# Side-chain preferences of a nanobody modelled against a Bacteroidota glyoxalase

The target was a glyoxalase from Bacteroidota.

Target sequence: MNVARIKETCIYVTNLQTAKTFYNTMLRLPLISFVEERHVFFRAGESVLLCFVAAKTLQEKELPPHGASGPVHFAFEVESNEYDKTLWEVKEAGIEILHEHNWDGHHRSFYFHDPDKNLLEVIEEGLWEADVE

Starting nanobody, numbered sequentially along the chain: EVQLVESGGGLVQPGRSLTLSCAASGFSVSDSVMGWYRQAPGKQRELVALIFGDYINYADSVKGRFTISRDNAKNSIYLQMNSLRPEDTALYYCAKVVKEEDGGTGDLERYWGQGTQVTVSS

Co-folded model of the target and the binder:
């Protein structure tokens, strides 16, 4: 299996309008789709972030059902020249930054929660690319 | 037409409490990103508290002392300020946070009220 990337990151949210406000309005991710009681989808660069209502998707009949509960973790990657600006923008939107980390003296991350306490990270490009085989 | 009217400011002694109110019209607070901001003399306006849906955030300087709340029936938000300090002295503003483009990636803007003065002095 020759995988280019993970294309879809899927999370489950308790309120679609609150998730839309957080990811589209405050984090400025482009909105792809909003379907009442089912989902809200966002573009995240070349990938997509898919937010579902677990109660609805566990009842799915045309596609395999899926769902989960509880907080999860995922990360956005930004270019190195966008990191400081991105951190500043998230702070200016009124979002609490929980932690900032320097991995290897060269690559940084910062962390915050979404409305469902999922742990979001913004990681500076370059850390994972250094592990070329 | 968006209107925000703050009230409840005044002169209080250190350690006392005060409740600010913000009455909104022209939109629904329940569907909005709302916040309290403050501006001390000679300083920039800063976020005090933010609320939308179930998400709430506070400035570090007020955590544990201030509480933001929303009453959807009165279309209002409140700021309960406990254990007030002289450094809390400021003009306090209610704000609605918006984007220039609905559904897009535009910059955040704010509609402001006129402000209510809070002075904490012995």
């Amino acid at each position: 299996m020759n995988v280019a990337r993970i294309k879809e990151t899927c999370i489950y949210v308790t309120n679609l309008q609150t998730a839309k406000t957080f990811y589209n309005t405050m984090l400025r991710l482009p909105l792809i789709s909003f379907v009442e009681e089912r989902h809200v989808f966002f573009r995240a660069g070349e990938s997509v972030l898919l937010c579902f209502v677990a109660a609805k998707t566990l009842q799915e009949k045309e596609l395999p059902p899926h769902g989960a509960s509880g907080p999860v973790h995922f990360a956005f990657e930004v270019e190195s020249n966008e990191y400081d600006k991105t951190l500043w923008e998230v702070k200016e939107a009124g979002i609490e930054i929980l932690h900032e980390h320097n991995w290897d003296g060269h690559h940084r991350s910062f962390y915050f929660h979404d409305p469902d306490k999922n742990l979001l990270e913004v990681i500076e490009e370059g850390l994972w690319e250094a592990d070329v085989e | 037409e968006v209107q925000l009217v703050e009230s409840g400011g005044g002169l209080v002694q250190p350690g006392r409490s005060l409740t600010l109110s913000c009455a909104a019209s022209g939109f629904s607070v329940s569907d909005s990103v709302m916040g309290w901001y403050r501006q001390a003399p000679g300083k920039q306006r800063e976020l005090v508290a933010l609320i939308f849906g179930d998400y709430i955030n506070y400035a570090d300087s007020v955590k544990g002392r201030f509480t933001i709340s929303r009453d959807n029936a009165k279309n209002s938000i409140y700021l309960q300020m406990n254990s007030l300090r002289p450094e809390d002295t400021a003009l306090y503003y209610c704000a609605k946070v918006v984007k220039e483009e609905d559904g897009g990636t535009g910059d955040l803007e704010r509609y402001w009220g006129q402000g209510t003065q809070v002075t904490v002095s012995s």

All structures and effects on binding reported here came from computation, and none from experiment.

## 1. Gly106Asp/Arg110Leu

Gly106Asp/Arg110Leu was tried on the starting design, the first reference, and predicted binding dropped sharply. In the binder's CDR3, the Gly106 backbone had hydrogen-bonded to target Arg28, and Arg110 to the backbone of target Glu92. Leucine lacks arginine's side-chain donors, which may have mattered, but the variant could not be placed reliably and the two effects were not separated.

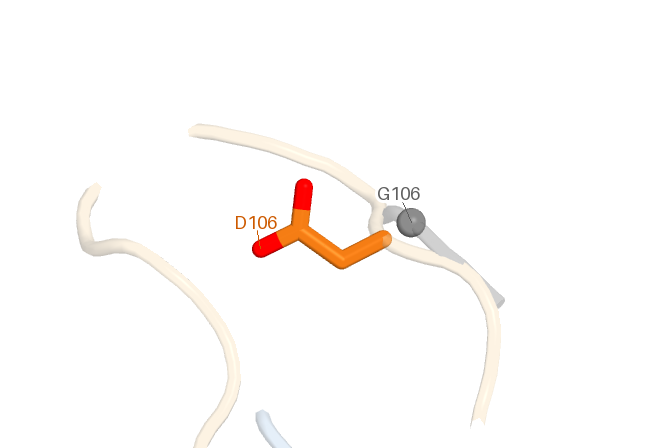
Gly106Asp is shown with the old residue in gray and the new in orange; target residues, blue in the close-ups, lie too far away to be drawn here. Throughout, dashed lines are the polar contacts of just the one model drawn; the description keeps to bonds found in a majority of the models.

## 2. Lys99Gln/Arg110His

The Lys99Gln/Arg110His variant was predicted to form a far looser complex than the reference. Lys99 had hydrogen-bonded to target Asn24 and rested against Thr25, while Arg110 had reached the backbone of target Glu92. No dependable binding mode emerged. Both replacements are shorter and largely uncharged, so lost reach or lost positive charge was a plausible cause.

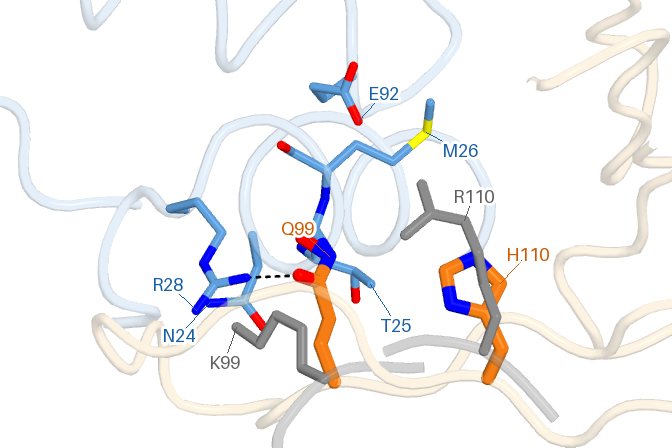
Lys99Gln/Arg110His is shown with target Asn24, Thr25, Met26, Arg28 and Glu92.

## 3. Tyr55Val

The Tyr55Val variant's computed affinity decreased greatly. Tyr55, in CDR2, had lain against target Pro115 and hydrogen-bonded to the Glu96 backbone. Valine's contacts were uncertain, but it offers neither a flat ring to cover proline nor a hydroxyl, which probably explained the loss.

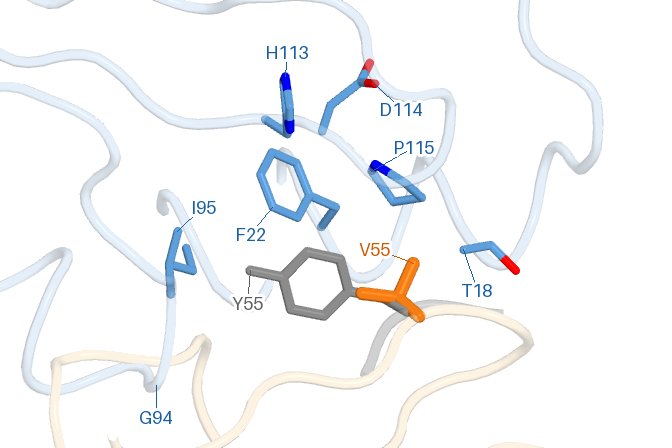
Tyr55Val is overlaid on the reference pose, near target Thr18, Phe22 and Pro115.

## 4. Val33Ser/Leu50Ser

With Val33Ser/Leu50Ser, the nanobody was expected to bind much less strongly. Val33 in CDR1 had only grazed target Thr21, and Leu50 in CDR2 had sat against target Gly94. The variant's position was unresolved. Two small polar residues presumably left too little nonpolar surface here, although neither could be blamed individually.

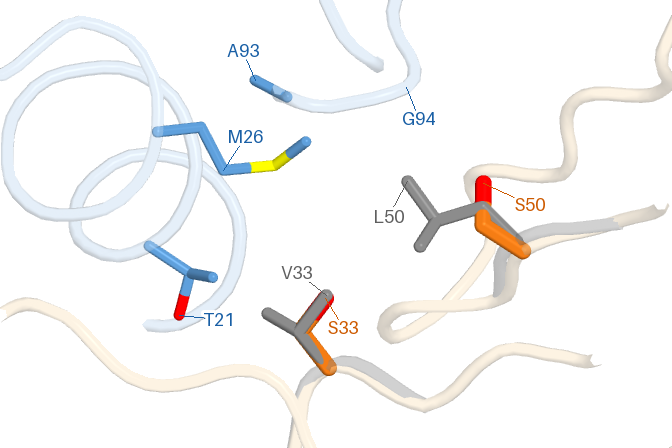
Val33Ser/Leu50Ser is overlaid on the reference pose, with target Thr21, Met26, Ala93 and Gly94.

## 5. Leu50Phe/Gly103Asn

When Leu50Phe/Gly103Asn was tried, modelled binding fell steeply. In the reference, Leu50 met target Gly94, and the backbone of Gly103 in CDR3 hydrogen-bonded to target Asn24. Phenylalanine may have been too bulky, or asparagine may have restricted a loop shape that glycine allowed; there was no trustworthy structure to distinguish these possibilities.

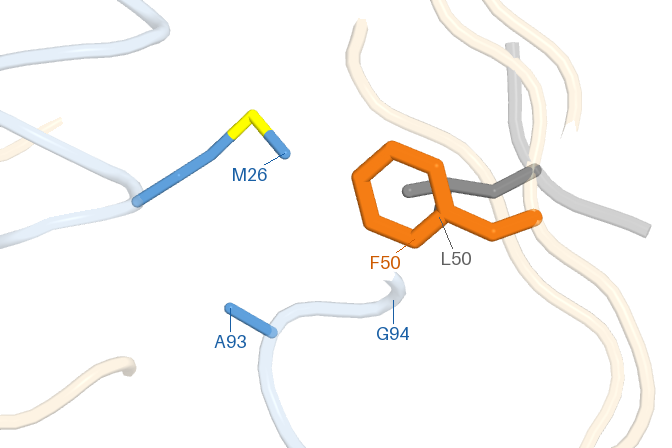
Leu50Phe is shown with target Met26, Ala93 and Gly94.

## 6. Lys99Leu/Thr105Trp

The Lys99Leu/Thr105Trp complex was predicted to be less tight than that of the reference. Lys99 had hydrogen-bonded to target Asn24, while Thr105, also in CDR3, had touched target Arg28 and Pro30 and bonded to Arg28 through its backbone. The new contacts could not be established. Leucine's side chain cannot donate hydrogen bonds, and tryptophan may have crowded the loop.

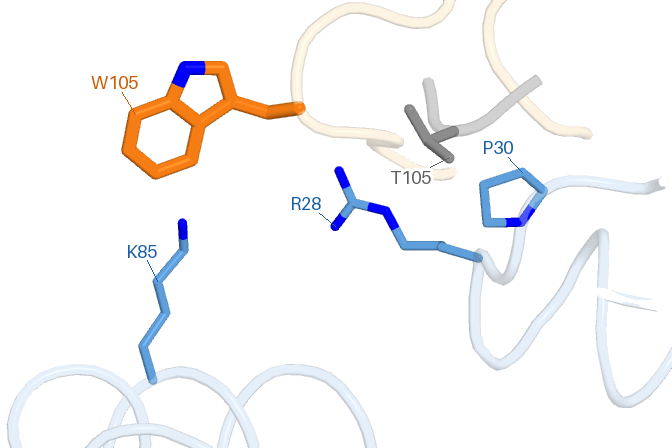
Thr105Trp is overlaid on the reference pose, with target Arg28, Pro30 and Lys85.

## 7. Gly53Phe

The Gly53Phe variant's predicted affinity increased, and it became the reference. Gly53 in CDR2 had scarcely reached target Thr18, whereas phenylalanine lay across Gln17, Thr18 and Thr21 of a target helix. The ring probably helped by covering surface that glycine had left exposed.

Other contacts shifted too. Binder Val33 gained contact with target Met26, Asp54 a hydrogen bond to target Thr18, and Tyr55 contact with target Phe22. Binder Asn57 and Thr105 lost their packing against target Glu96 and Pro30, respectively.

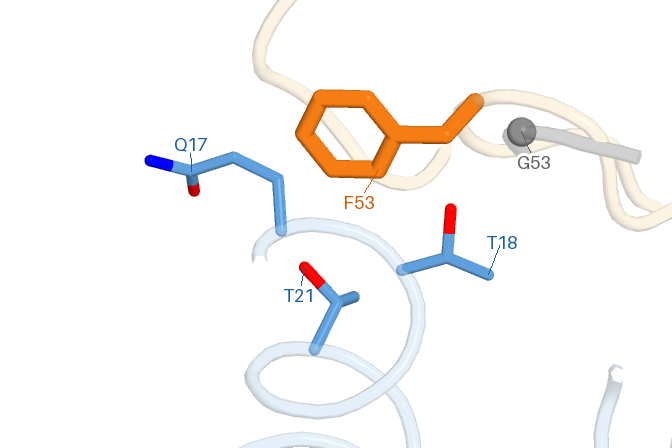
Gly53Phe is shown with target Gln17, Thr18 and Thr21.

## 8. Phe53Tyr

With Phe53Tyr, the nanobody was expected to bind about as strongly as the reference, and Phe53 was retained. Tyrosine covered the same target residues, Gln17, Thr18 and Thr21. This suggested that the shared ring supplied the benefit and the hydroxyl was merely tolerated.

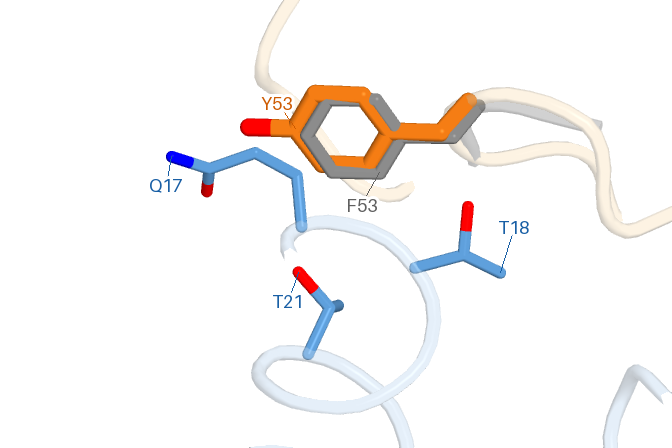
Phe53Tyr is shown beside target Gln17, Thr18 and Thr21.

## 9. Asp54Leu/Tyr55Arg

Asp54Leu/Tyr55Arg was tried, and computed binding dropped heavily. Asp54 had hydrogen-bonded to target Thr18, and Tyr55 had nestled against target Phe22 and Pro115. Although the variant had no reliable placement, it removed a hydrogen-bond acceptor and introduced a charge where a ring had met nonpolar residues. Either change could have been costly.

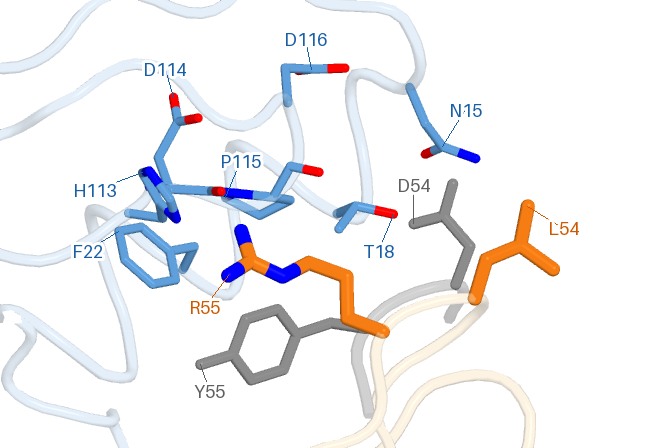
Asp54Leu/Tyr55Arg is overlaid on the reference pose, near target Asn15, Thr18, Phe22 and Pro115.

## 10. Phe52Tyr

The Phe52Tyr variant was predicted to bind far less tightly than the reference. Phe52, in CDR2, had fitted against target Thr18, Thr21, Phe22 and Met26, and no convincing arrangement was found for tyrosine. The hydroxyl tolerated at position 53 probably lacked room or a hydrogen-bond partner in this largely nonpolar site.

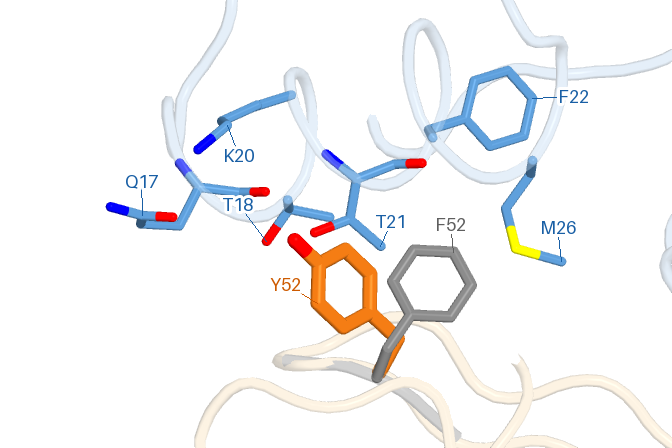
Phe52Tyr is overlaid on the reference pose, near target Thr18, Thr21, Phe22 and Met26.

## 11. Ile56Thr/Gly106Ser

The Ile56Thr/Gly106Ser variant's modelled affinity was roughly maintained, and the reference was unchanged. Neither isoleucine nor threonine at CDR2 position 56 made lasting contact with the target. Ser106 preserved glycine's backbone hydrogen bond to target Arg28, consistent with the neutral result.

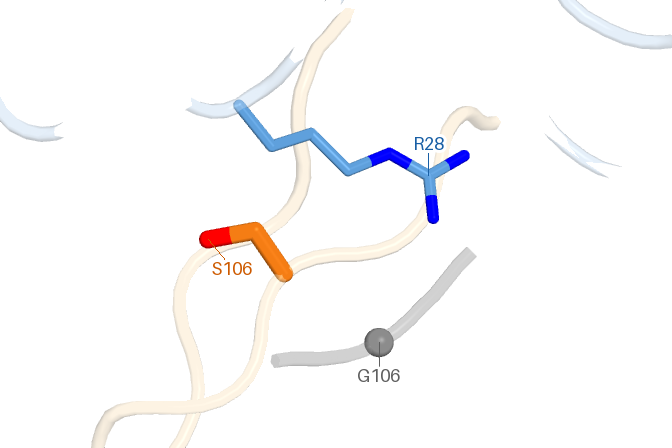
Gly106Ser is shown with target Arg28.

## 12. Phe53Gln/Asp54Leu

Carrying Phe53Gln/Asp54Leu, the binder was expected to bind much more weakly. The mutations removed both the ring that covered target Gln17, Thr18 and Thr21 and the aspartate that hydrogen-bonded to Thr18; what replaced these contacts was unclear. Asp54Leu had also featured in variant 9, but each time an aromatic neighbour was lost too, so its own cost remained unknown.

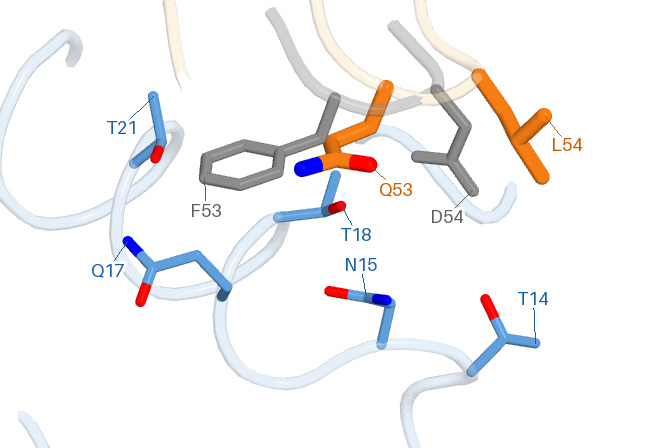
Phe53Gln/Asp54Leu is shown with target Thr14, Asn15, Gln17, Thr18 and Thr21.

## 13. Asn57Pro/Thr105Ser

On introducing Asn57Pro/Thr105Ser, predicted binding fell sharply. Asn57 in CDR2 had hydrogen-bonded to the backbone of target Gly94, whereas Thr105 only brushed target Arg28 in this reference. The variant's orientation was poorly defined. Proline may have distorted the CDR2 backbone, though a contribution from serine could not be excluded.

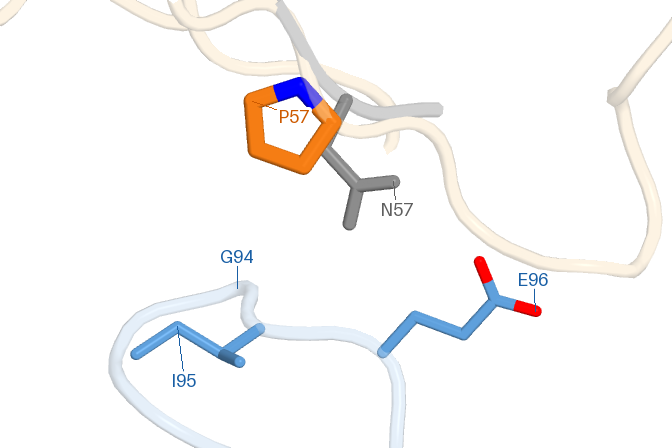
Asn57Pro is shown with target Gly94, Ile95 and Glu96.

## 14. Lys99Arg/Asp107Asn

The Lys99Arg/Asp107Asn variant formed a tighter predicted complex and became the reference, retaining Phe53. Lys99 had rested against target Asn24 and Thr25. Arg99 hydrogen-bonded to the backbones of target Thr25 and Met26 and lay against Thr25 and Arg28, despite the latter's like charge. Asp107, which began in a salt bridge with target Arg28, had come to lie near the negative charge of target Glu89; neutral Asn107 only skimmed Arg28.

Arginine's several donors suit the backbone carbonyls exposed near a helix end, and asparagine may have relieved repulsion. The gain could have come from either or both.

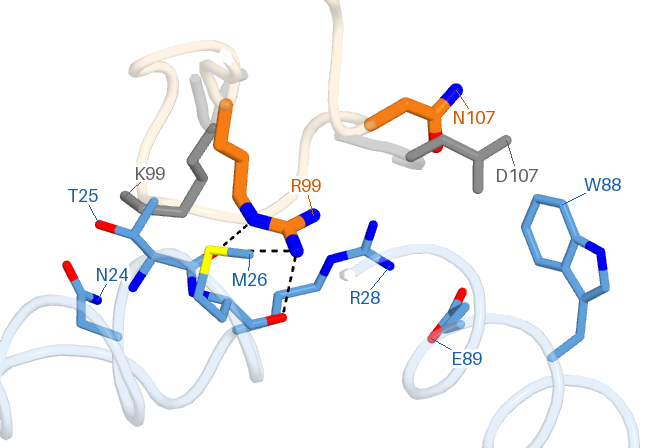
Lys99Arg/Asp107Asn is shown with target Asn24, Thr25, Met26, Arg28, Trp88 and Glu89.

## 15. Asp54Phe/Gly106Glu

The Asp54Phe/Gly106Glu variant's computed affinity decreased greatly. In this reference, Asp54 hydrogen-bonded to target Asn15 and the Gly106 backbone to target Arg28. The new contacts were indeterminate. Phenylalanine may have suited the polar site poorly, or glutamate may have disturbed CDR3. As in variant 1, a pair that placed an acid at position 106 fared badly despite the positive charge of target Arg28.

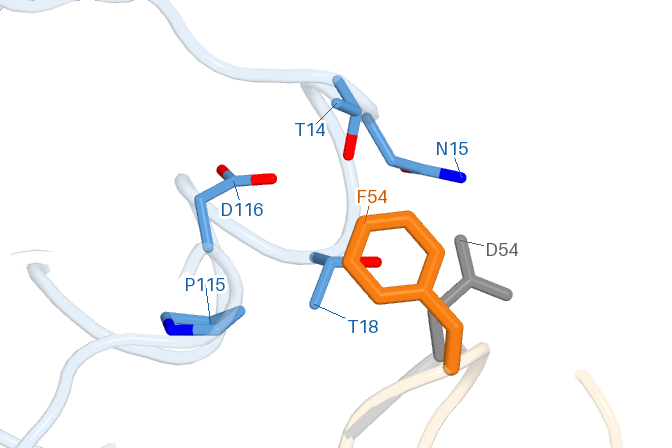
Asp54Phe is overlaid on the reference pose, with target Thr14, Asn15, Thr18, Pro115 and Asp116.

## 16. Asn57Leu/Gly106Ser

With Asn57Leu/Gly106Ser, the nanobody was expected to bind more strongly, and both mutations were kept. Leu57 gave up asparagine's hydrogen bond to the target Gly94 backbone for light contact with Gly94 and Ile95. Ser106 leaned against target Arg28 in place of glycine's backbone hydrogen bond. Binder Tyr55 shifted from target Phe22 to Thr18, and Leu50 lost its packing against target Gly94.

These contacts did not readily explain the gain. Gly106Ser had been part of a neutral pair in variant 11, but in a different background, so Leu57 could not be credited alone.

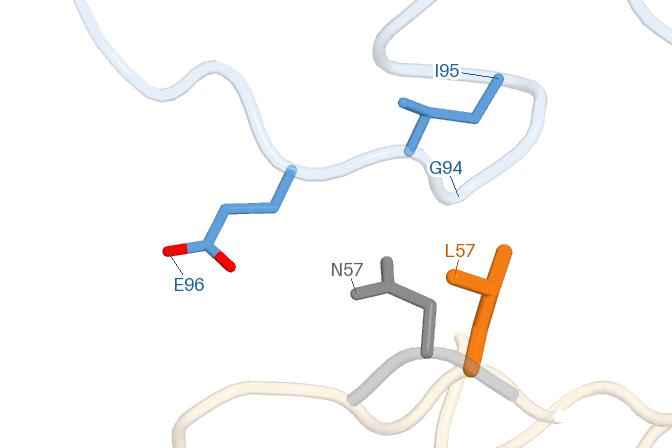
Asn57Leu is shown with target Gly94, Ile95 and Glu96.

## The final design and what the predictions favored

Variant 16 was the best overall, with far stronger predicted binding than the start. It carried Gly53Phe/Asn57Leu/Lys99Arg/Gly106Ser/Asp107Asn, and its interface was modelled with confidence.

Final sequence: EVQLVESGGGLVQPGRSLTLSCAASGFSVSDSVMGWYRQAPGKQRELVALIFFDYILYADSVKGRFTISRDNAKNSIYLQMNSLRPEDTALYYCAKVVREEDGGTSNLERYWGQGTQVTVSS

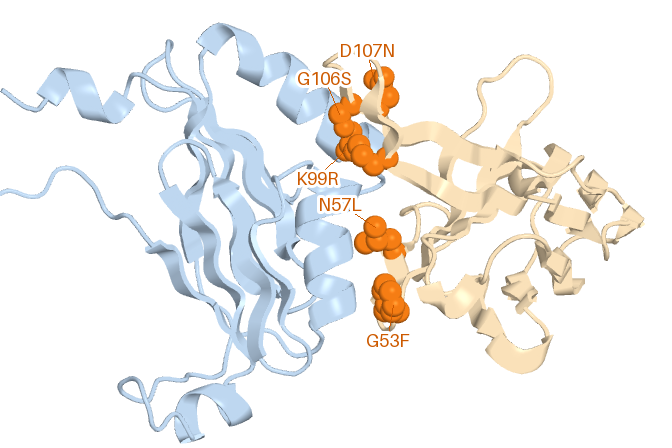
The whole final complex is shown with the target in pale blue, the binder in pale orange and side chains that differ from the start as orange spheres.

The predictions most clearly favored aromatic residues in CDR2. These were phenylalanine at 52 against target Thr18, Thr21, Phe22 and Met26; phenylalanine or tyrosine at 53 across target Gln17, Thr18 and Thr21; and tyrosine at 55 against target Pro115. Single mutations argued against adding a hydroxyl at 52, leaving glycine at 53 or shrinking 55 to valine.

The remaining preferences rested on paired mutations and were less certain. They included aspartate at 54 near target Asn15 and Thr18, arginine at 99 to bond with the target backbone, neutral asparagine at 107, a small residue at 106, and leucine at 57. In the final model, binder Arg110 and framework Lys63 formed salt bridges with target Glu92 and Glu96, respectively, while binder Val33, Leu47 and Leu108 met target Met26, Gly94 and Ala93. Positions 47, 63 and 108 were never varied.

The predictions disfavored pairs that placed a hydrophobic residue at 54, proline at 57, tryptophan at 105 or an acid at 106, as well as those that removed the positive charge at 99 or replaced Leu50 or Arg110.